# Fitting an antibody to an acidic, partly hydrophobic surface

This site on a DUF2004 domain-containing protein from Bacillaceae posed a mixed chemical problem. Its hydrophobic side chains invited burial, while nearby carboxylates would be costly to remove from water without polar partners. All structures and binding outcomes here were computational estimates, never measured.

Target sequence: MEEFVEWFVHMMKSKFGVEVQPERIGSESTELYHDEIDEALIPPNHLEKLPDPLLFQTLIYIDEEENEWIAGIVINEFSKEWLYIVWLKNGEAVSYSFLD

Starting antibody Fv: VH: QVQLVESGGGVVRPGRSLRLSCAASGFKFIFADMNWVRQAPGKGLEWVAYIKSGKGDKYYRDSVKGRFTISRDDSKNTLYLQMNSLRTEDTAVYYCARDPSPEYFLKYRYNSMEVWGLGTTVTVSS VL: DIVMTQSPLSLSVTPGEPASISCRSSQSLLNSDGYNELDWYLQKPGHSPQLLIYLASRRYSGVPDRFSGSGSGTEYTLKISRVEAEDVGVYYCMQSVDLPPTFGQGTKLEIK

Modelled complex:
């Protein structure tokens, strides 16, 4: 929640050079089944290393140029450790990270 | 504590107008796709209208096209339904409903109404 | 418009026993991505509707696992493995594959 927002603000600036207004960041938690996932955004060979369903924290921001930025964080349900991060810009994947 | 609260219902004669409001709290309204659904007394559910987030594309059931206008004010976190030329068959409880947050990683398009308001009653009678 | 037909329109169930509700559509609800766009909603007495099942078989967050959905094409089923008193209300199926979204006429579930 606040932790995710603080991380997102930092990463948007450090990784993409975008200043964000924290109060305008959308953040929600969902469960997503592997067979529902768009393979163009999260490849099958990444999914096979992750839990099914995924516990996802999603952050969204629309910048001043109307670019849509999305971070998806896969979280271990029990430990709360972050397992994987995918970034989208305007509906296209631009970065992937495994975190162990 | 996601919450939707409708208001603006009342008793009116046929041909008159009403404007319904739906106040949203507990979520980022600007990112939400929103619906109006109605339920006539003793009857089932009937979808009325839908408005997307962002550009605000609008969709209506045929029986209300040209008479009803769905709109949103993102600065006030409020959804509206302007109902003109009301008819007796428009008598119903009107609910606003939120679709799920955009599922950016899903490959399918999907409109489910996950959060519903309390409803406001519109009665159109002579 | 796609016509959604539910059966039975009413059922009475002894607590702890299973219940099954059917929904039939006048056209296939299969979308171009291979998903059946069929929801199940419950409206408890005096309350607004609540989402139970989406995409024919997926339980919405927080919905008890005694609820399950199945089906494809034009025929769908909602099952409750063991009915509880809190399950009383009217159940609606809804399609969202074509505009306008349309609901079944409802199935009232009561406790014997």
């Amino acid at each position: 929640m606040e932790e995710f927002v603080e991380w997102f603000v930092h990463m948007m600036k450090s990784k993409f050079g975008v200043e964000v207004q924290p109060e305008r960041i959308g953040s929600e938690s969902t469960e997503l089944y592997h067979d529902e996932i768009d393979e163009a955004l999260i490849p099958p060979n990444h999914l096979e290393k992750l839990p099914d369903p995924l516990l996802f924290q999603t952050l969204i921001y629309i910048d001043e140029e109307e670019n849509e930025w999305i971070a998806g964080i896969v979280i271990n349900e029990f430990s709360k450790e972050w397992l994987y991060i995918v970034w989208l810009k305007n509906g296209e994947a631009v970065s992937y990270s495994f975190l162990d | 504590q996601v919450q939707l609260v409708e208001s603006g219902g009342g008793v009116v004669r046929p041909g008159r107008s009403l404007r319904l409001s739906c106040a949203a709290s507990g979520f980022k309204f600007i990112f939400a796709d929103m619906n109006w659904v109605r339920q006539a007394p003793g009857k089932g559910l009937e979808w009325v209208a839908y408005i997307k987030s962002g550009k605000g594309d609008k969709y209506y059931r045929d029986s209300v096209k040209g008479r009803f206008t769905i709109s949103r004010d993102d600065s006030k976190n409020t959804l509206y339904l302007q109902m003109n030329s009301l008819r007796t068959e428009d008598t119903a409880v009107y609910y606003c409903a939120r679709d799920p947050s955009p599922e950016y990683f899903l490959k399918y398009r999907y409109n489910s109404m996950e959060v519903w308001g309390l409803g406001t009653t519109v009665t159109v009678s002579s | 418009d796609i016509v959604m037909t539910q059966s039975p329109l009413s059922l009475s169930v002894t607590p702890g026993e299973p219940a099954s509700i059917s929904c039939r559509s006048s056209q296939s609800l299969l979308n171009s991505d291979g998903y059946n766009e069929l929801d199940w909603y419950l409206q408890k007495p005096g309350h607004s509707p609540q989402l139970l099942i989406y995409l024919a078989s997926r339980r919405y967050s927080g919905v008890p696992d005694r609820f399950s959905g199945s089906g494809s094409g034009t025929e769908y089923t909602l099952k409750i493995s063991r009915v509880e008193a809190e399950d009383v209300g009217v159940y609606y199926c809804m399609q969202s594959v074509d505009l306008p979204p349309t609901f079944g006429q409802g199935t009232k579930l009561e406790i014997k």

Numbering ran sequentially along each chain. Each step mutated the running best, initially the starting antibody.

## Step 1: heavy Phe105 to His, light Tyr35 to Ser

The starting antibody could not be placed reliably, so neither aromatic residue had known contacts. Predicted binding was reduced, and both mutations were dropped. The variant's placement was also uncertain, leaving the loss unexplained.

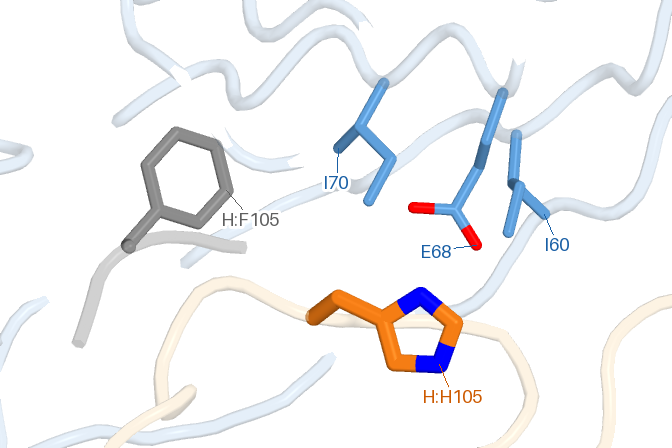
Heavy Phe105 to His, overlaid near target Ile60, Glu68 and Ile70, with the old side chain gray, the new orange and target residues blue. The close-ups each come from a single predicted structure, whose polar contacts are dashed; only those that persist from model to model count as bonds in the text.

## Step 2: heavy Lys28 to Gly, Phe31 to Leu and Phe105 to Gln

These mutations removed a charge and two rings whose partners were unknown. The modelled interaction got weaker, so the start was retained. No dependable pose emerged to show why.

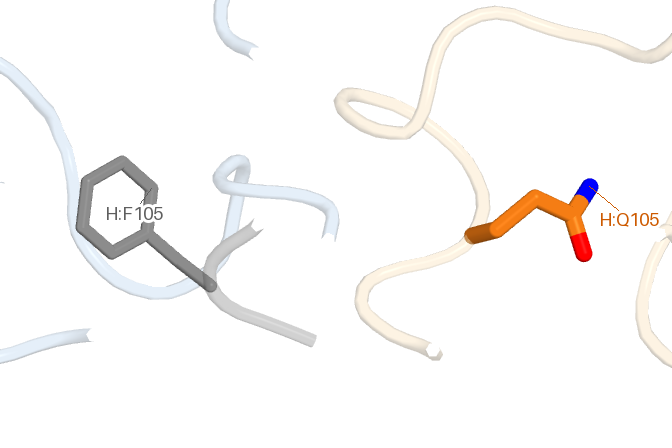
Heavy Phe105 to Gln in overlay, with no target residue near enough to draw.

## Step 3: heavy Glu103 to Arg and Lys107 to Met

One CDR-H3 charge was reversed and another removed, neither with established contacts. The variant was inferior by the score and was discarded. Its interface remained unresolved.

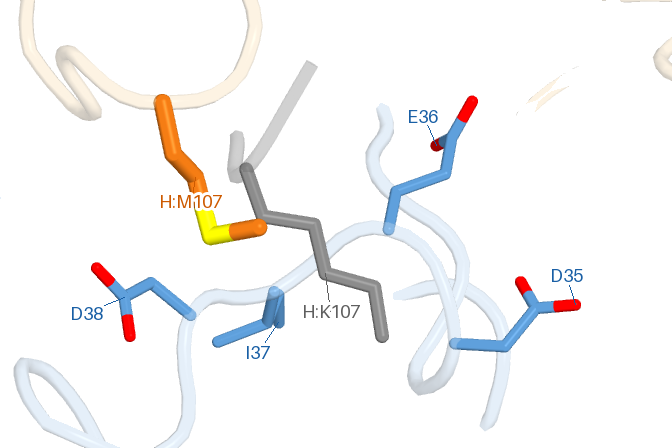
Heavy Lys107 to Met beside target Asp35, Glu36, Ile37 and Asp38.

## Step 4: heavy Phe31 to His, light Glu37 to Gln

A ring became polar and an acid became an amide, again without known partners. Predicted binding was essentially unchanged, and the start remained the running best. Contacts still could not be assigned.

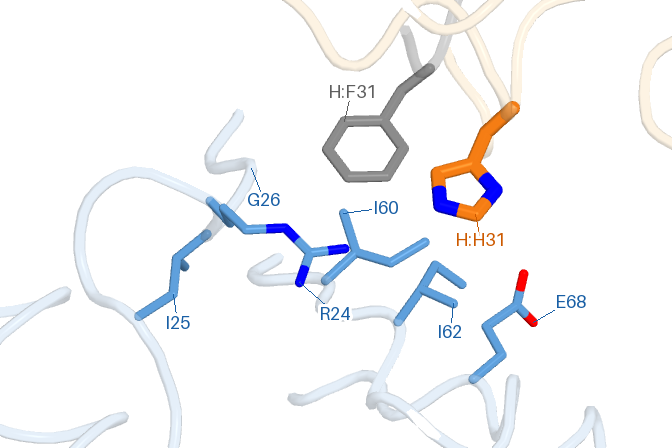
Heavy Phe31 to His near target Ile60, Ile62 and Glu68.

## Step 5: heavy Lys28 to Arg, light Tyr35 to Phe

Both conservative mutations replaced residues with undefined contacts. Predicted affinity increased greatly, making this the running best.

A credible pose appeared, with heavy Arg28 against target Ile60 and light Phe35 against target Asp35. Arginine's flat guanidinium may have covered isoleucine well, or losing the tyrosine hydroxyl may have eased packing. Neither mutation was isolated.

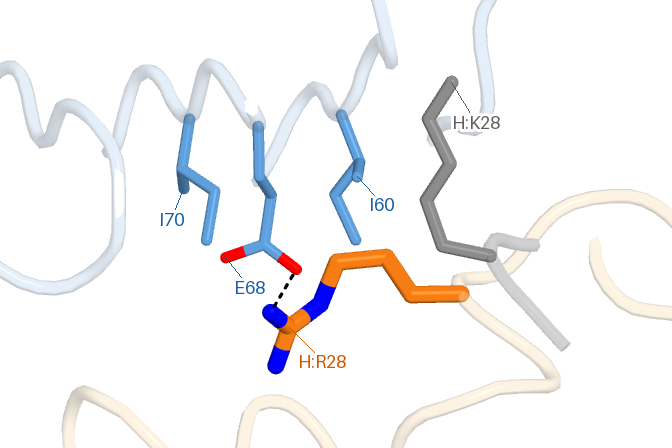
Heavy Lys28 to Arg, overlaid near target Ile60, Glu68 and Ile70.

## Step 6: light Leu55 to Val and Arg59 to Ser

Light Leu55 had grazed target Glu36, and light Arg59 had grazed target Tyr33. The pair gave a predicted loss and was dropped.

Neither replacement held a contact, and light Tyr54 lost its hydrogen bond and packing with target Glu36. The original residues may have helped position that tyrosine.

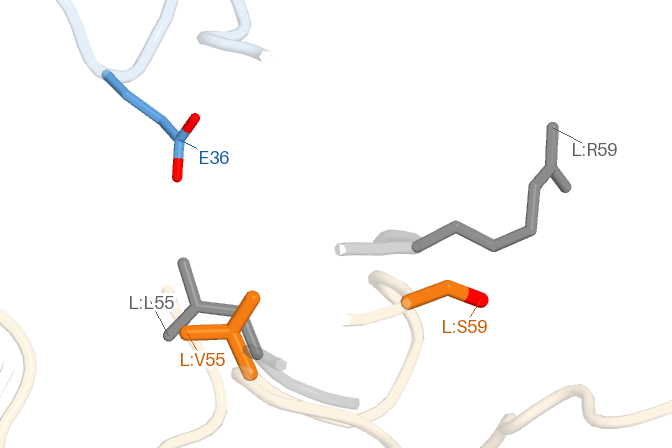
Light Leu55 to Val and Arg59 to Ser, with target Glu36.

## Step 7: heavy Arg28 to Leu and Tyr110 to Ala, light Arg58 to Phe

Heavy Arg28 had rested on target Ile60, and heavy Tyr110 had brushed target Glu36. Light Arg58 had lain against target Tyr33, forming salt bridges with target Asp35 and Glu36.

Predicted binding was sharply reduced, and the running best stood. The pose became uncertain. Phenylalanine could not replace those salt bridges, which may have contributed.

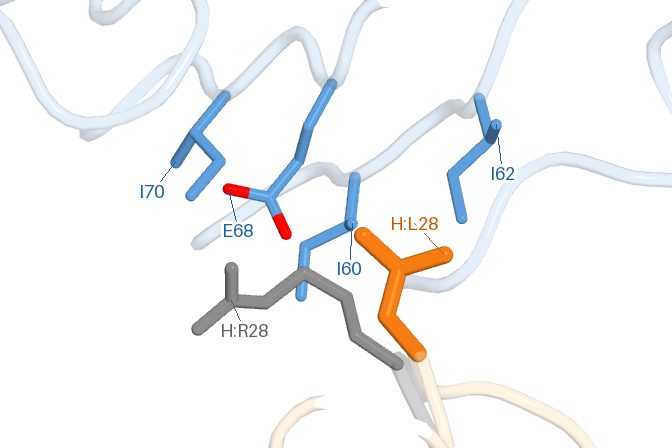
Heavy Arg28 to Leu, laid onto the earlier pose near target Ile60 and Ile62.

## Step 8: heavy Arg28 to Lys and Pro102 to Ser, light Arg58 to His

Heavy Arg28 and Pro102 had contacted target Ile60 and Thr30 respectively, while light Arg58 had engaged target Tyr33, Asp35 and Glu36.

The modelled interaction got much weaker, and the variant was discarded. No reliable placement remained. Restoring lysine may have undone the earlier gain, but the accompanying mutations confounded that reading.

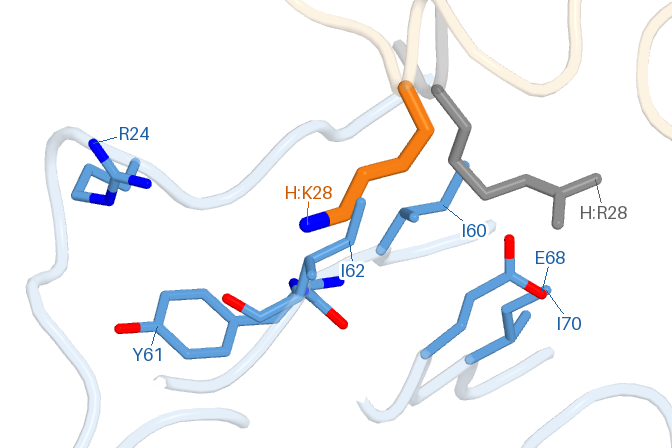
Heavy Arg28 to Lys, laid onto the earlier pose near target Arg24, Ile60 and Glu68.

## Step 9: heavy Phe31 to His and Pro102 to His, light Arg58 to His

Heavy Phe31 had leaned on target Glu68, and heavy Pro102 on target Thr30. Light Arg58 had met target Tyr33 and paired with target Asp35 and Glu36. Predicted binding improved, and all three histidines were carried forward.

Heavy His31, heavy His102 and light His58 hydrogen-bonded to target Glu68, Glu28 and Asp35 respectively, with light His58 still against target Tyr33. Heavy Tyr110 gained a hydrogen bond to target Glu36. Together, these bonds plausibly outweighed the lost salt bridges and a new like-charge approach between heavy Glu103 and target Glu28.

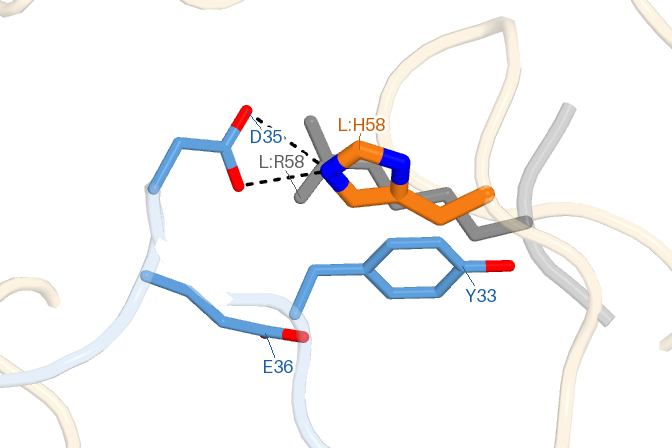
Light Arg58 to His beside target Tyr33, Asp35 and Glu36.

## Step 10: heavy Arg98 to Leu, light Tyr54 to Thr

Heavy Arg98 had formed a salt bridge with target Glu28. Light Tyr54, a framework residue, had covered target Tyr33 and Glu36, hydrogen-bonding to the latter.

A large predicted loss followed, and neither mutation was kept. The interface could no longer be defined, perhaps because both acids lost polar partners.

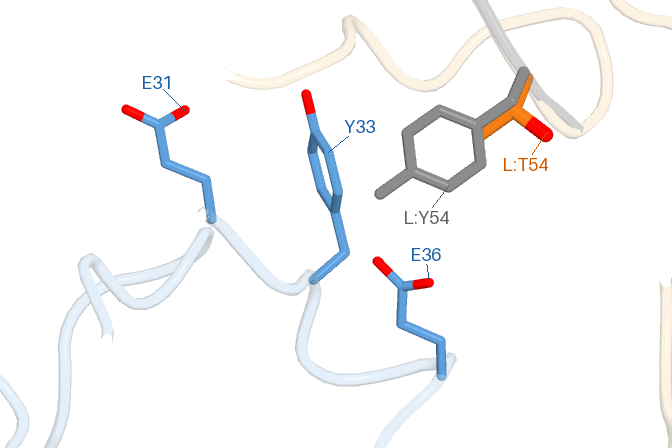
Light Tyr54 to Thr, laid onto the earlier pose near target Glu31, Tyr33 and Glu36.

## Step 11: heavy Phe105 to Val and Lys107 to Arg, light Phe35 to His

Heavy Phe105 had nestled among target Leu41, Ile42, Phe56, Ile70, Gly72, Val86 and Leu88, with a backbone hydrogen bond to target Asp38. Heavy Lys107 had run along target Glu36 through Asp38, hydrogen-bonding to the backbone of target Asp35 and Glu36. Light Phe35 had touched target Asp35.

Predicted affinity decreased steeply, and the set was rejected. No trustworthy pose remained. Valine may have underfilled the hydrophobic pocket, though its effect was not separable.

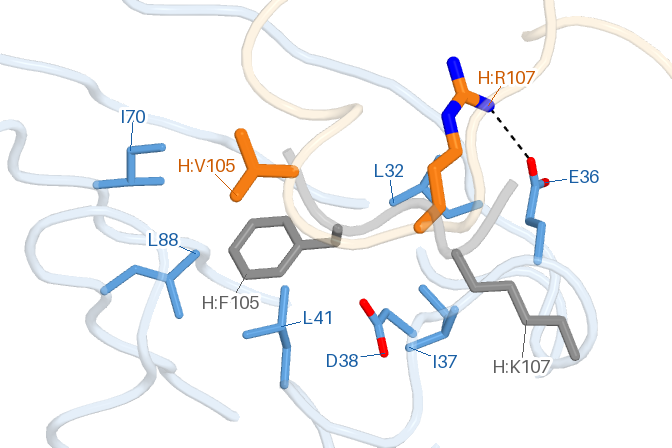
Heavy Phe105 to Val and Lys107 to Arg near target Glu36, Asp38, Leu41 and Ile70.

## Step 12: heavy Lys107 to Arg, light Tyr54 to Leu and His58 to Met

All three original residues had hydrogen-bonded to target Asp35 or Glu36, and both light-chain rings had contacted target Tyr33.

Far inferior by the score, this variant was dropped. Its placement was unreliable. Leucine and methionine probably suited the acids poorly, although heavy Arg107, shared with the previous step, was also suspect.

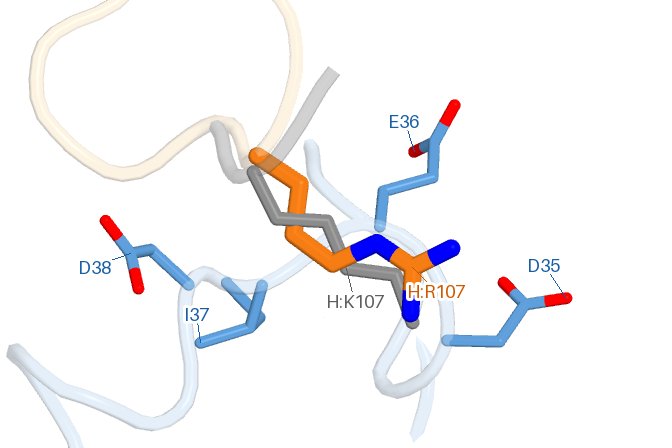
Heavy Lys107 to Arg beside target Asp35, Glu36, Ile37 and Asp38.

## Step 13: heavy Gly26 to Phe and Tyr110 to Pro, light Ser61 to Lys

Heavy Gly26 had skimmed target Ser27, heavy Tyr110 had hydrogen-bonded to target Glu36, and light Ser61 had touched target Glu31. Predicted binding stayed about level, so the running best stood.

Heavy Phe26 found no lasting partner, and the hydrogen bonds from heavy positions 31 and 110 disappeared. Light Lys61 bonded to the backbone of target Ser29 and lay along target Thr30 and Glu31. Gains and losses may have cancelled.

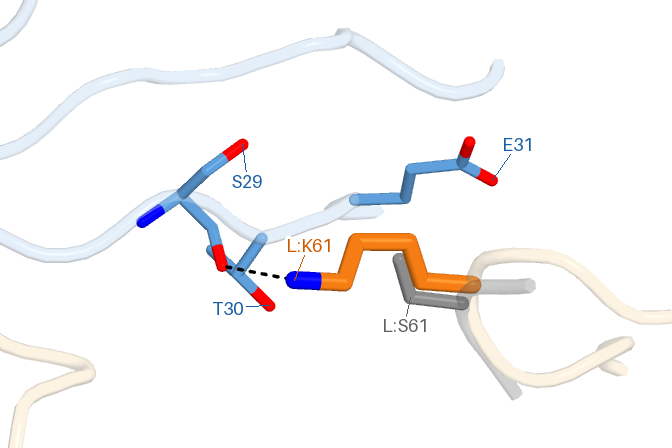
Light Ser61 to Lys beside target Ser29, Thr30 and Glu31.

## Step 14: heavy Leu106 to Lys and Tyr110 to Asn, light Ser61 to His

Heavy Leu106 and Tyr110 had met target Glu36 through packing and a hydrogen bond respectively, while light Ser61 had contacted target Glu31. The modelled interaction got far weaker, and nothing was retained.

Heavy Lys106 reached target Leu32 and formed a salt bridge with target Glu36. However, heavy Asn110 disengaged, light His61 made only glancing contacts, and heavy Phe105 lost target Leu41. The new charge pair apparently could not repay the lost contacts and the cost of desolvating lysine.

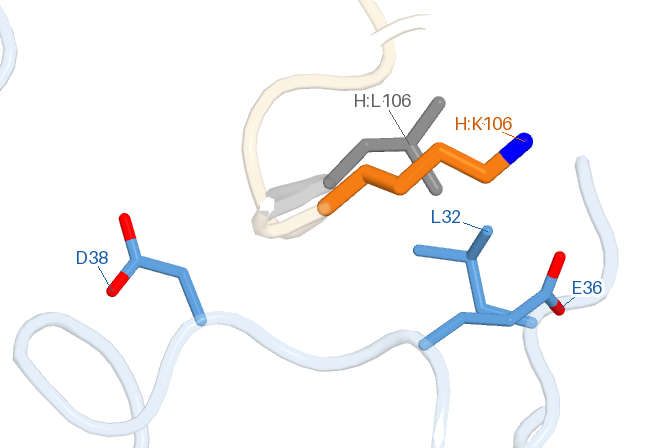
Heavy Leu106 to Lys near target Leu32, Glu36 and Asp38.

## Step 15: heavy Ala32 to Ser, Glu103 to Asp and Met113 to Leu

Heavy Glu103 had sat against target Thr30, near the like charge of target Glu28. Heavy Ala32 and Met113 had no persistent target contacts. The result was a predicted gain and became the running best.

Heavy Asp103 only brushed target Thr30 and Leu32, and heavy Lys107 lost its packing against target Glu36. The shorter acid probably relieved repulsion from target Glu28. Heavy Ser32 and Leu113 stayed out of contact but could have helped indirectly.

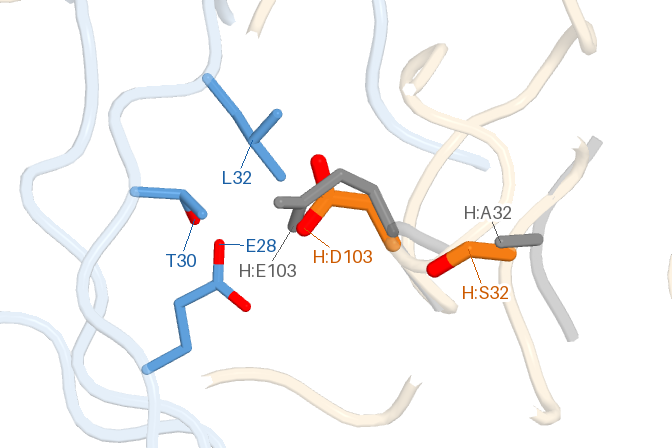
Heavy Glu103 to Asp and Ala32 to Ser, with target Glu28, Thr30 and Leu32.

## Step 16: heavy Lys107 to His, light Phe35 to Lys and Arg59 to Trp

Heavy Lys107 had lain along target Ile37 and Asp38, its backbone bonded to target Glu36. Light Phe35 had contacted target Asp35, and the backbone of light Arg59 had bonded to target Tyr33.

Predicted affinity decreased, and the mutations were dropped. Of those contacts, only the one with target Ile37 vanished, suggesting that histidine replaced lysine's long aliphatic stem poorly. The light-chain mutations could also have contributed.

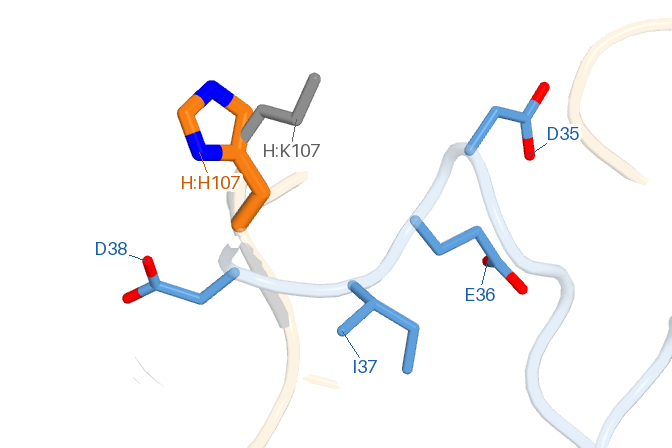
Heavy Lys107 to His beside target Glu36, Ile37 and Asp38.

## Step 17: heavy Pro100 to Gln and Tyr104 to Phe, light Asp33 to Tyr

Heavy Tyr104 had covered target Ile60, Glu68 and Ile70, hydrogen-bonding to the glutamate. The other two residues had no stable target partners. Predicted binding was about the same, leaving the running best in place.

Heavy Phe104 kept the isoleucines but lost target Glu68, while heavy Gln100 and light Tyr33 stayed unengaged. New packing by heavy Leu106 and Lys107 may have compensated.

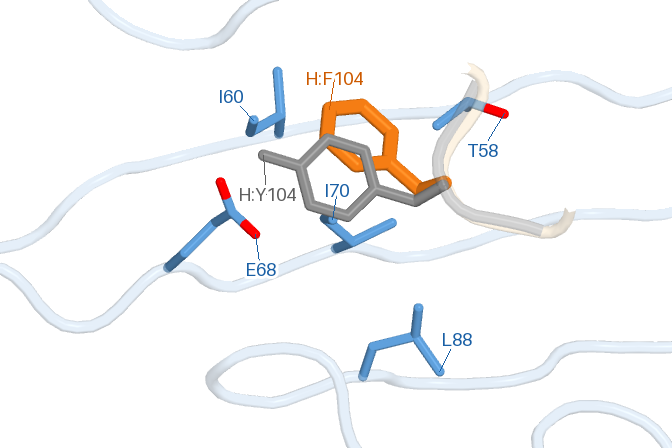
Heavy Tyr104 to Phe near target Ile60, Glu68 and Ile70.

## The resulting design

The overall best came from step 15, with predicted binding greatly improved over the start. It carried heavy Arg28, His31, Ser32, His102, Asp103 and Leu113, plus light Phe35 and His58.

Final sequence: VH: QVQLVESGGGVVRPGRSLRLSCAASGFRFIHSDMNWVRQAPGKGLEWVAYIKSGKGDKYYRDSVKGRFTISRDDSKNTLYLQMNSLRTEDTAVYYCARDPSHDYFLKYRYNSLEVWGLGTTVTVSS VL: DIVMTQSPLSLSVTPGEPASISCRSSQSLLNSDGFNELDWYLQKPGHSPQLLIYLASHRYSGVPDRFSGSGSGTEYTLKISRVEAEDVGVYYCMQSVDLPPTFGQGTKLEIK

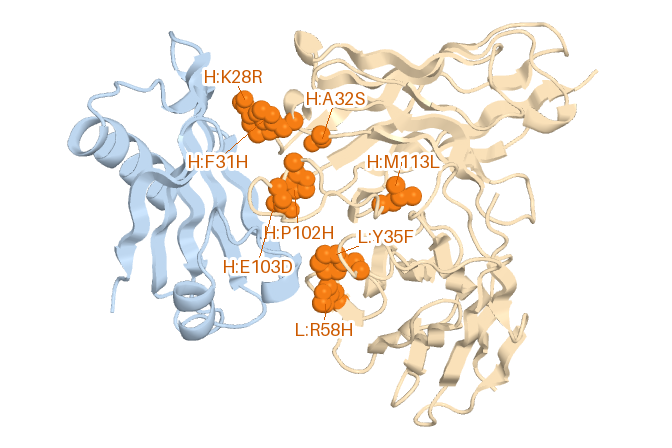
The final complex, with the target pale blue, the binder pale orange and side chains differing from the start as orange spheres.

## What the predictions favored

The favored interface centred on CDR-H3. Aromatic heavy Phe105 occupied the hydrophobic pocket, heavy Tyr104 covered target Ile60 and Ile70, and heavy Leu106 and Lys107 followed target Glu36 through Asp38. Heavy Arg28 and light Phe35, introduced together, added packing against target Ile60 and Asp35.

Around this core, the predictions favored hydrogen-bond donors facing acids: heavy Arg98 and His102 at target Glu28, heavy His31 at target Glu68, and light His58 and Tyr54 at target Asp35 and Glu36. A shorter acid at heavy 103 appeared preferable near target Glu28.

Mutations always came in groups, so individual assignments remained inferences. With that caveat, the predictions argued against shrinking heavy Phe105, charging heavy Leu106, replacing heavy Arg28, Arg98 or Lys107, and dislodging light Tyr54.